# Antibody Fv variants against the cytoplasmic chaperone TorD

A lysine on one of the target's helices was the site's most distinctive residue, held in the starting design by both a salt bridge and a hydrogen bond from the antibody's light chain. The target was the cytoplasmic chaperone TorD from Enterobacteriaceae, possibly a single domain of it, and the binder was a 225-residue antibody Fv.

Target sequence: MTPEQLALSEAIETAGGQSELARKLTASSGKEVKQQQVWNWLNREKRPPIKQSQHIESVTGIPKERLRPDVFQKSTDPAA

Starting design: VH: QITLKESGPTLVKPTQTLTLTCTVSGFSLTDHAVHWIRQPPGKALEWLGVIFSDGSTLYNAAFMSRLTITKDNSKNQVVLTMNNMDPVDTATYYCARMDDDLDAFAYWGQGTLVTVSS VL: DIQMTQSPSSLSASVGDRVTITCKASQDIYDNLAWYQQKPGKAPKLLIYDASYRLTGVPDRFSGSGYGTDFTFTISSLQPEDIATYFCQQHYGGPQTFGQGTKLEIK

Predicted starting complex, target first:
Amino acid sequence: MTPEQLALSEAIETAGGQSELARKLTASSGKEVKQQQVWNWLNREKRPPIKQSQHIESVTGIPKERLRPDVFQKSTDPAA
Amino acid sequence: QITLKESGPTLVKPTQTLTLTCTVSGFSLTDHAVHWIRQPPGKALEWLGVIFSDGSTLYNAAFMSRLTITKDNSKNQVVLTMNNMDPVDTATYYCARMDDDLDAFAYWGQGTLVTVSS
Amino acid sequence: DIQMTQSPSSLSASVGDRVTITCKASQDIYDNLAWYQQKPGKAPKLLIYDASYRLTGVPDRFSGSGYGTDFTFTISSLQPEDIATYFCQQHYGGPQTFGQGTKLEIK
């Protein structure tokens, strides 16, 4: 698994499964997400859509920077 | 061609229940959500709620005590029911659908003006 | 719910002027901001999505920018047919919300 796939797999497990993640994302975004789309993100695309990565963080706590490191940059600031 | 069309009464008395039907064409209600949005004359758009492809709903909290959205997939119809109408509910009522890729309302019905008065 | 504060509420300008309208979101919505044009008696027409992307067929004089909470819509050179009310809408959160609108008139 790629690091992005591992992050998404953790998000799915935290949500209680692919169907549960889909329901939570639908409620969070107001845009319909189906279980088959979650399966495709994990197995076919090997990463979630950029817009869904923000909602995945909101509902699961898995950082969007782990889900889409190509778009979001981790904070590297050390404690001052 | 994707179309949505609202139909129902144009005049409702206070306390009565409003029932509006959105008839859709060019897509399946088993694949797409349909939203209801209203606009009081000269005022901002107000999102009322959505019915998703699986039949689940999400409502604007300001209206949820008196608002119900249902559908019949085989008839291509989405039904808005709003109880206890008041003159402040006078508005143009739209049904609308988001574009799959844009997450914005690309498809709107023409709207129907519902006047609530004695 | 995510509140959208739009300004100004009305605007009068001359043909050829640059027109700017702003929306502010009550929380980070990233780029999830759409702009609509509505002419009297008509349904809204989507012009811009994701803060800055024009739909096919929307003239180049219409543009949008912003990220996070502060967003701007611009008409670079106002035309007579641009008389309308313009709305922003956040498309990030479940309860969709709209700005109150800006009524644009030509002097």
């Amino acid at each position: 698994m790629t690091p992005e796939q591992l992050a998404l797999s953790e998000a799915i497990e935290t949500a209680g499964g692919q169907s549960e993640l889909a329901r939570k994302l639908t409620a969070s975004s107001g845009k319909e997400v189906k279980q088959q789309q979650v399966w495709n993100w994990l197995n076919r695309e090997k990463r979630p859509p950029i817009k869904q990565s923000q909602h995945i963080e909101s509902v699961t706590g898995i950082p969007k920077e782990r889900l889409r490191p190509d778009v979001f940059q981790k904070s590297t600031d050390p404690a001052a | 061609q994707i179309t949505l069309k609202e139909s129902g009464p144009t005049l409702v008395k206070p306390t009565q229940t409003l029932t509006l039907t959105c008839t859709v064409s060019g897509f399946s209600l088993t694949d797409h959500a349909v939203h209801w949005i209203r606009q009081p004359p000269g005022k901002a758009l107000e999102w009322l709620g959505v019915i998703f492809s699986d039949g689940s709903t999400l409502y604007n909290a300001a209206f949820m005590s008196r608002l119900t959205i249902t559908k019949d997939n085989s008839k291509n119809q989405v039904v808005l029911t709003m109880n206890n109408m008041d003159p402040v509910d006078t508005a143009t009522y739209y049904c609308a659908r988001m574009d799959d890729d844009l997450d914005a309302f690309a498809y709107w019905g023409q709207g129907t003006l519902v006047t609530v008065s004695s | 719910d995510i509140q959208m504060t739009q300004s100004p509420s009305s605007l009068s300008a001359s043909v050829g002027d640059r027109v700017t309208i702003t929306c502010k979101a009550s929380q980070d919505i990233y780029d999830n901001l759409a702009w609509y044009q509505q002419k009297p008696g008509k349904a809204p027409k989507l012009l811009i999505y994701d803060a800055s992307y024009r739909l096919t067929g929307v003239p180049d004089r219409f543009s949008g920018s912003g990220y996070g909470t502060d967003f701007t819509f611009t008409i670079s050179s106002l035309q007579p047919e641009d008389i309308a009310t313009y709305f922003c809408q956040q498309h990030y959160g479940g309860p969709q919300t709209f700005g109150q609108g800006t009524k644009l008139e030509i002097k």

All structures and binding outcomes here were predicted by computer, not measured. Numbering is sequential along each chain and follows no antibody scheme.

That lysine, target Lys51, shared a helical patch with Gln54 and His55, which faced the light-chain loops. The other part of the site ran from a helix end, target Thr26 to Ser29, into a loop carrying Gly30, Lys31 and Glu32. It faced CDR-H2, CDR-H3 and CDR-L3.

## 1. Light-chain Gly94 to Ser

Changing light-chain Gly94 to Ser raised predicted binding over the starting design. In both versions, this CDR-L3 residue made a backbone-to-backbone hydrogen bond with target Ser28. The new contacts lay elsewhere: heavy-chain Leu58 settled against target Ala27, and light-chain Gln96 hydrogen-bonded to the backbone of target Ser29.

Serine is less flexible than glycine and may have steadied the loop in a shape suited to the helix end. This mutant became the working design.

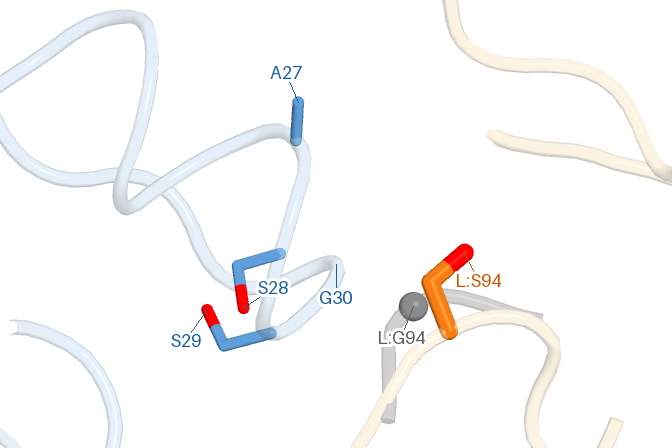
Light-chain Gly94 to Ser, with the old residue in gray, the new side chain in orange and target Ala27, Ser28, Ser29 and Gly30 in blue. Each close-up shows one of several predicted models, with close polar atoms joined by dashes; only those that persist from model to model count as bonds in the text.

## 2. Heavy-chain Phe52 to Lys

When it came to heavy-chain Phe52 to Lys, modelled binding got far worse. The CDR-H2 ring had rested across target Thr26, Gly30 and Glu32. The mutant could not be placed reliably on the target, so its contacts were unknown. Although lysine could in principle pair with Glu32, a flexible, charged chain was probably a poor substitute for a broad nonpolar face. Phenylalanine stayed.

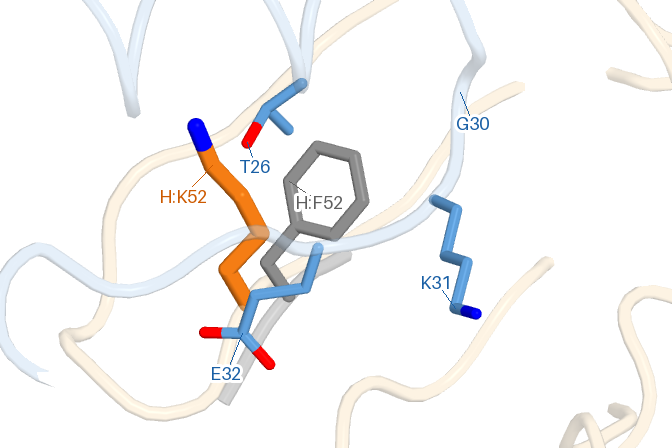
Heavy-chain Phe52 to Lys, with target Thr26, Gly30, Lys31 and Glu32.

## 3. Light-chain Gln96 to Phe

For predicted binding, light-chain Gln96 to Phe was beneficial. This CDR-L3 position gave up its hydrogen bond to the backbone of target Ser29 and instead lay against target Gly30. Heavy-chain Phe52 also extended its contact to target Lys31.

Glycine leaves its backbone exposed, and covering that surface with a flat ring was apparently worth more than the lost polar bond. The change joined light-chain Ser94 in the working design.

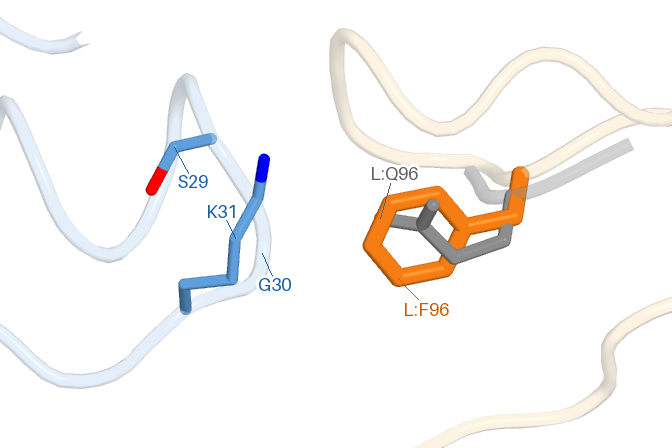
Light-chain Gln96 to Phe, with target Ser29, Gly30 and Lys31.

## 4. Heavy-chain Phe52 to Ala

Against the working design, heavy-chain Phe52 to Ala was predicted to lose heavily on binding. The ring had covered target Thr26, Gly30, Lys31 and Glu32, whereas the alanine mutant gave no trustworthy bound structure. Alanine adds neither charge nor bulk, which suggested that losing the ring was a problem it shared with lysine. The change was dropped.

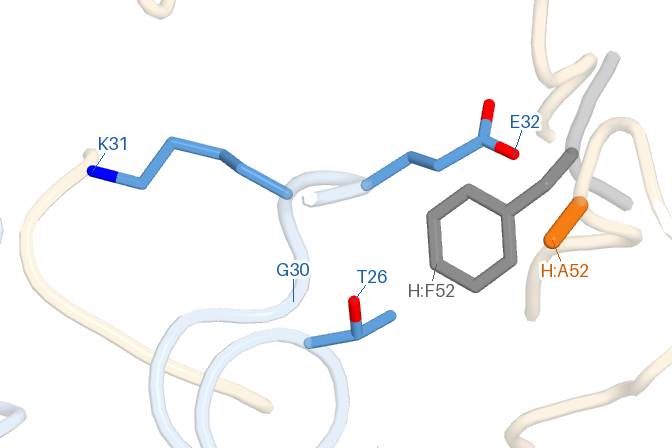
Heavy-chain Phe52 to Ala, with target Thr26, Gly30, Lys31 and Glu32.

## 5. Heavy-chain Ser53 to Thr

The binder bearing heavy-chain Ser53 to Thr was predicted to engage the target more tightly than the working design did. Serine had hydrogen-bonded to target Glu32 through both its backbone and its side chain. Threonine preserved both bonds and also packed against the glutamate.

Its extra methyl group probably supplied useful surface while leaving the hydroxyl in place. This CDR-H2 change was carried forward.

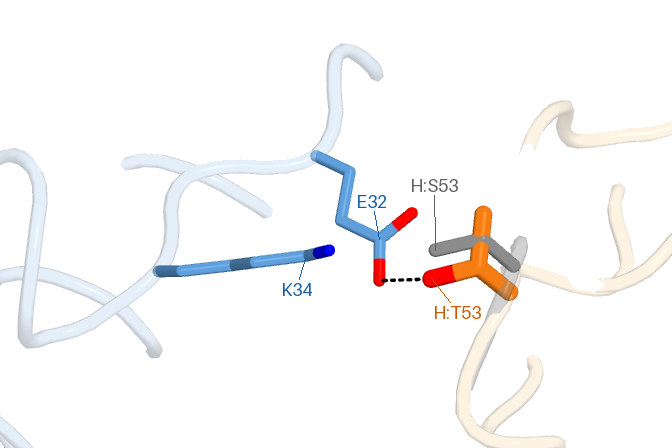
Heavy-chain Ser53 to Thr, with target Glu32 and Lys34.

## 6. Light-chain Ser94 to Thr

Changing light-chain Ser94 to Thr lowered computed binding. Threonine kept the backbone bond with target Ser28 and added a hydrogen bond to the backbone of target Ala27, so the contacts did not explain the loss. A branched side chain may have suited this turn of CDR-L3 less well than serine, which was retained.

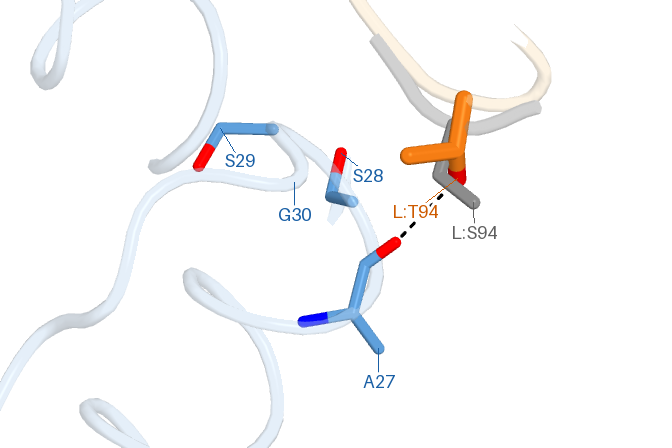
Light-chain Ser94 to Thr, with target Ala27, Ser28, Ser29 and Gly30.

## 7. Light-chain Gly93 to Gln

With light-chain Gly93 to Gln, predicted binding got worse. The CDR-L3 glycine had only grazed target Ser28, Ser29 and His55, and glutamine brushed just the two serines. Elsewhere, heavy-chain Met98 came against target Lys31, and light-chain Ser94 gained a hydrogen bond to the backbone of target Ala27.

Those gains left the decline unexplained, though the loop may have needed a backbone shape that glycine adopts more easily. The working design kept glycine.

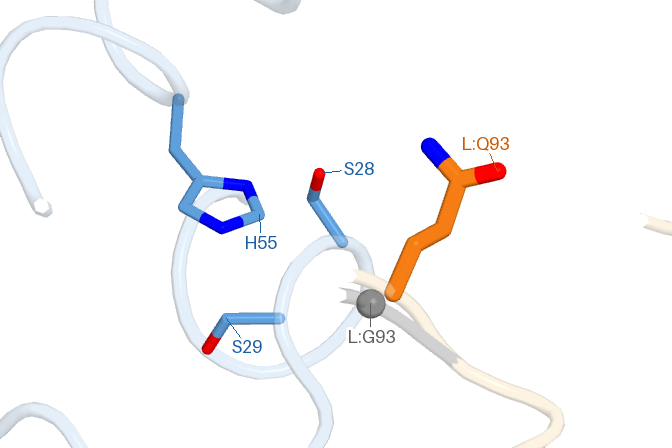
Light-chain Gly93 to Gln, with target Ser28, Ser29 and His55.

## 8. Heavy-chain Leu58 to His

For modelled binding, heavy-chain Leu58 to His was very harmful. Both side chains reached from CDR-H2 to target Ala27, so no lost contact accounted for the result. Alanine's side chain is only a methyl group, which plausibly favored nonpolar leucine over a polar ring that is costly to bury without hydrogen-bond partners. Leucine stayed.

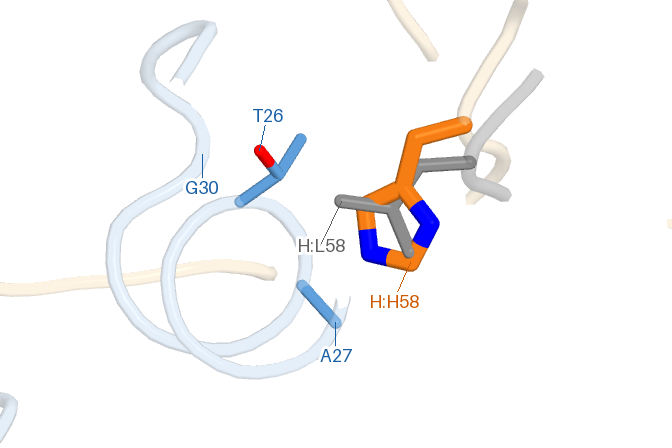
Heavy-chain Leu58 to His, with target Thr26, Ala27 and Gly30.

## 9. Light-chain Asp31 to Gly

Light-chain Asp31 to Gly lost to the working design on predicted binding by a wide margin. In the working design, this CDR-L1 aspartate formed a salt bridge with target Lys51, whereas glycine made no lasting contact.

Heavy-chain Asp103 picked up a salt bridge to that lysine, and light-chain Tyr92 came against target Gln54, but these did not make up the difference. Losing a well-placed negative charge was the likely cost, perhaps compounded by a looser loop. The change was not kept.

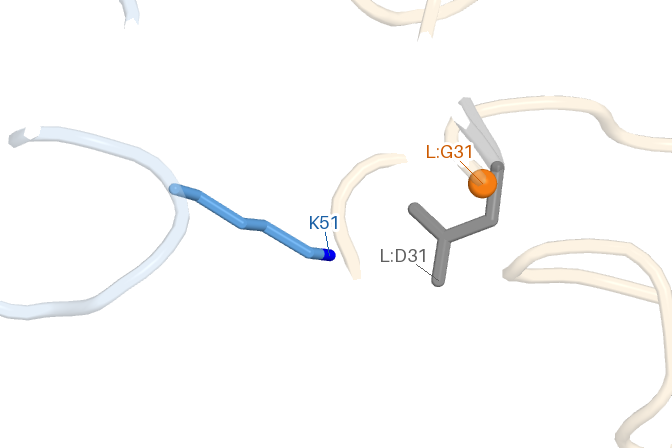
Light-chain Asp31 to Gly, with target Lys51.

## 10. Heavy-chain Thr53 to Arg

The binder bearing heavy-chain Thr53 to Arg was expected to hold the target less tightly than the working design did. Arginine still lay against target Glu32 and formed a salt bridge with it, while heavy-chain Asp54 gained another with target Lys34.

However, both of threonine's hydrogen bonds to Glu32 disappeared. Those short-range bonds apparently mattered more than charge pairs involving long, mobile side chains. Threonine stayed.

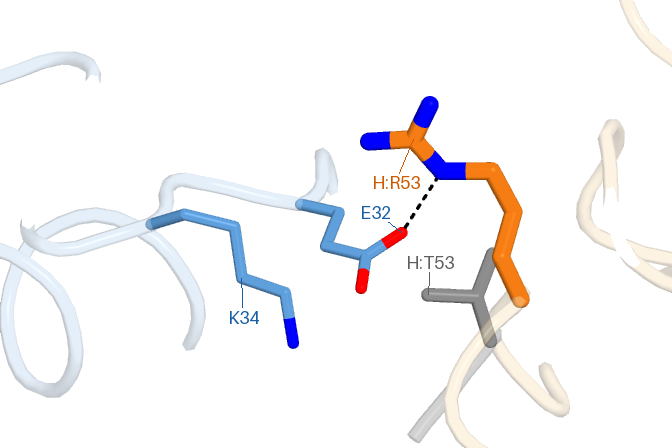
Heavy-chain Thr53 to Arg, with target Glu32 and Lys34.

## 11. Light-chain Tyr92 to Thr

Changing light-chain Tyr92 to Thr sharply lowered predicted binding. The hydrogen bond from this CDR-L3 residue's backbone to target His55 survived, but the packing against that histidine was lost. Threonine was probably too short to replace the aromatic surface along the helix, and tyrosine was retained.

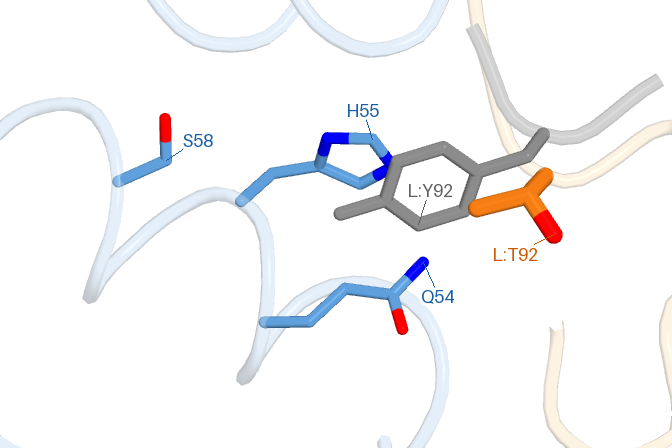
Light-chain Tyr92 to Thr, with target Gln54, His55 and Ser58.

## 12. Light-chain Phe96 to Leu

When it came to light-chain Phe96 to Leu, computed binding got much worse. Leucine lost the contact with target Gly30 and only skimmed target Ser29. Taken with the earlier glutamine, this suggested that the position depended on the ring's reach and flatness as well as its nonpolar character. Phenylalanine remained in the working design.

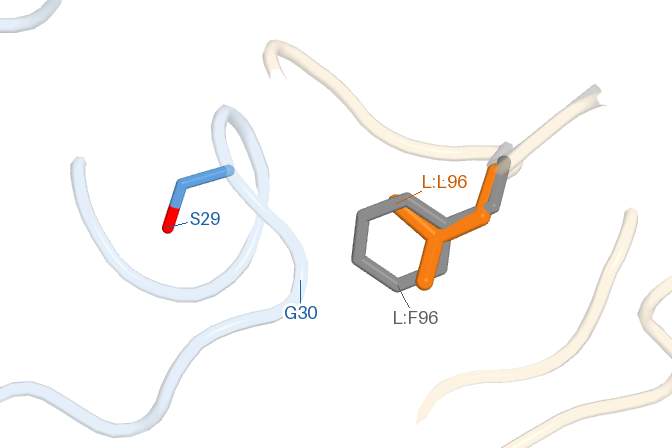
Light-chain Phe96 to Leu, with target Ser29 and Gly30.

## 13. Light-chain Tyr92 to Leu

For predicted binding, light-chain Tyr92 to Leu was severely harmful. Leucine kept both the backbone hydrogen bond and the packing with target His55, so the contacts alone gave no reason. Since threonine had also fared badly, the position seemed to need something particular to tyrosine, perhaps its ring against the histidine ring. The change was set aside.

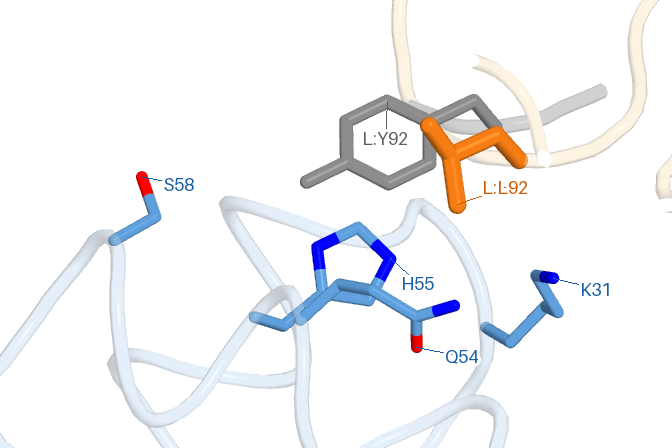
Light-chain Tyr92 to Leu, with target Lys31, Gln54, His55 and Ser58.

## 14. Light-chain Gly93 to Glu

Against the working design, light-chain Gly93 to Glu was predicted to lose on binding. Like glycine, glutamate made only glancing contact with target Ser28, Ser29 and His55, and light-chain Ser94 again bonded to the backbone of target Ala27.

The contacts showed no clear penalty. A neutral and a charged side chain had now both fallen short, pointing more to backbone shape or space than to charge. Glycine stayed.

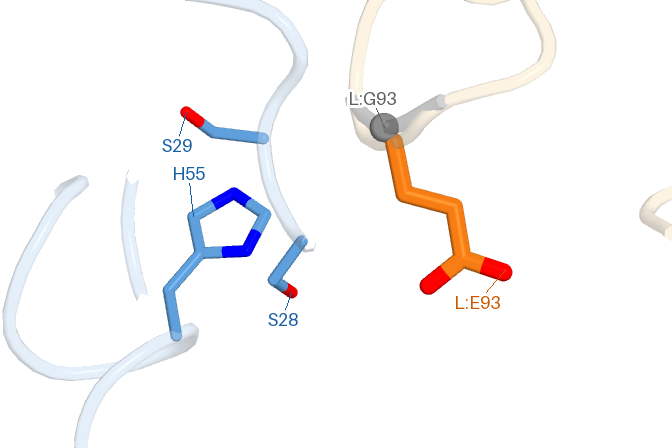
Light-chain Gly93 to Glu, with target Ser28, Ser29 and His55.

## 15. Light-chain Asp31 to Thr

The binder bearing light-chain Asp31 to Thr was modelled as engaging the target less tightly than the working design did. The salt bridge to target Lys51 vanished, and threonine found no stable contact in its place. The loss was milder than with glycine, possibly because threonine better preserved the loop's shape. Both results argued for the aspartate's charge, and it was kept.

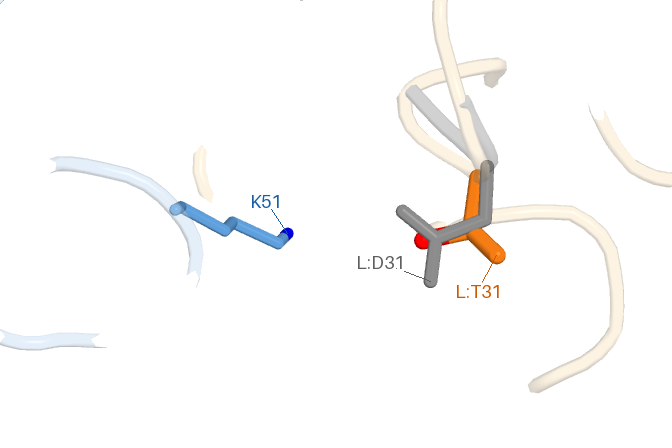
Light-chain Asp31 to Thr, with target Lys51.

## 16. Heavy-chain Phe52 to Tyr

Changing heavy-chain Phe52 to Tyr greatly lowered predicted binding. Both rings lay across target Thr26, Gly30 and Glu32, and tyrosine added a hydrogen bond to the Gly30 backbone. The contacts therefore did not explain the drop. The hydroxyl may have been costly to bury, or may have nudged the ring from its best position. Phenylalanine was retained.

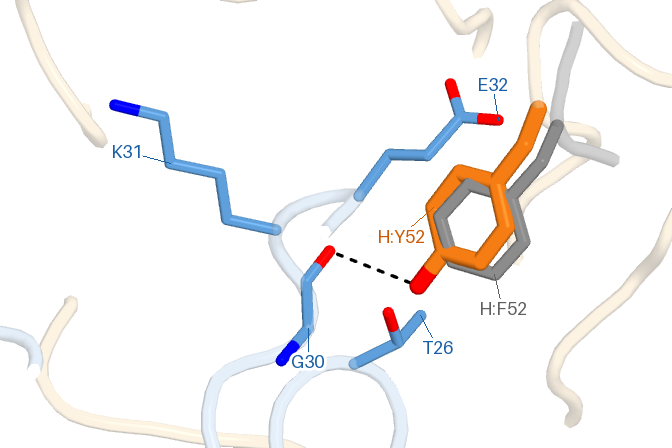
Heavy-chain Phe52 to Tyr, with target Thr26, Gly30, Lys31 and Glu32.

## The final design and what the target favored

The best design overall was mutant 5, which combined light-chain Gly94 to Ser, light-chain Gln96 to Phe and heavy-chain Ser53 to Thr. Its predicted binding was far better than that of the starting design, and its interface was modelled with confidence.

Final design: VH: QITLKESGPTLVKPTQTLTLTCTVSGFSLTDHAVHWIRQPPGKALEWLGVIFTDGSTLYNAAFMSRLTITKDNSKNQVVLTMNNMDPVDTATYYCARMDDDLDAFAYWGQGTLVTVSS VL: DIQMTQSPSSLSASVGDRVTITCKASQDIYDNLAWYQQKPGKAPKLLIYDASYRLTGVPDRFSGSGYGTDFTFTISSLQPEDIATYFCQQHYGSPFTFGQGTKLEIK

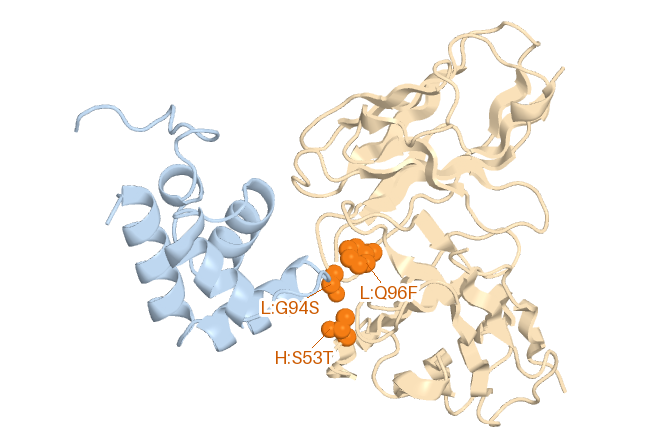
The whole final complex, with the target in pale blue, the binder in pale orange and the side chains that differ from the start as orange spheres.

Over the target's helix end and loop, the predictions favored closely fitted nonpolar side chains: phenylalanine at heavy-chain 52 and light-chain 96 around target Gly30, and heavy-chain Leu58 against target Ala27. Target Glu32 was best served by heavy-chain Thr53, which combined hydrogen bonding with packing.

On the helical patch, they favored aromatic light-chain Tyr92 against target His55 and acidic light-chain Asp31 beside target Lys51. Light-chain Asn32 and Asp50 also held that lysine, light-chain Tyr30 lay against target Gln54 and Lys64, and heavy-chain Asp103 paired with target Lys31, although these positions were not varied. Within CDR-L3, small residues did best, with glycine at light-chain 93 and serine at 94.

The predictions weighed against replacing the rings at heavy-chain 52 or light-chain 92 and 96, adding polarity at heavy-chain 52 or 58, removing the charge at light-chain 31, and enlarging light-chain Gly93 or Ser94. An extra hydrogen bond or salt bridge was a poor guide on its own, since several mutants gained one and were still predicted to bind less well.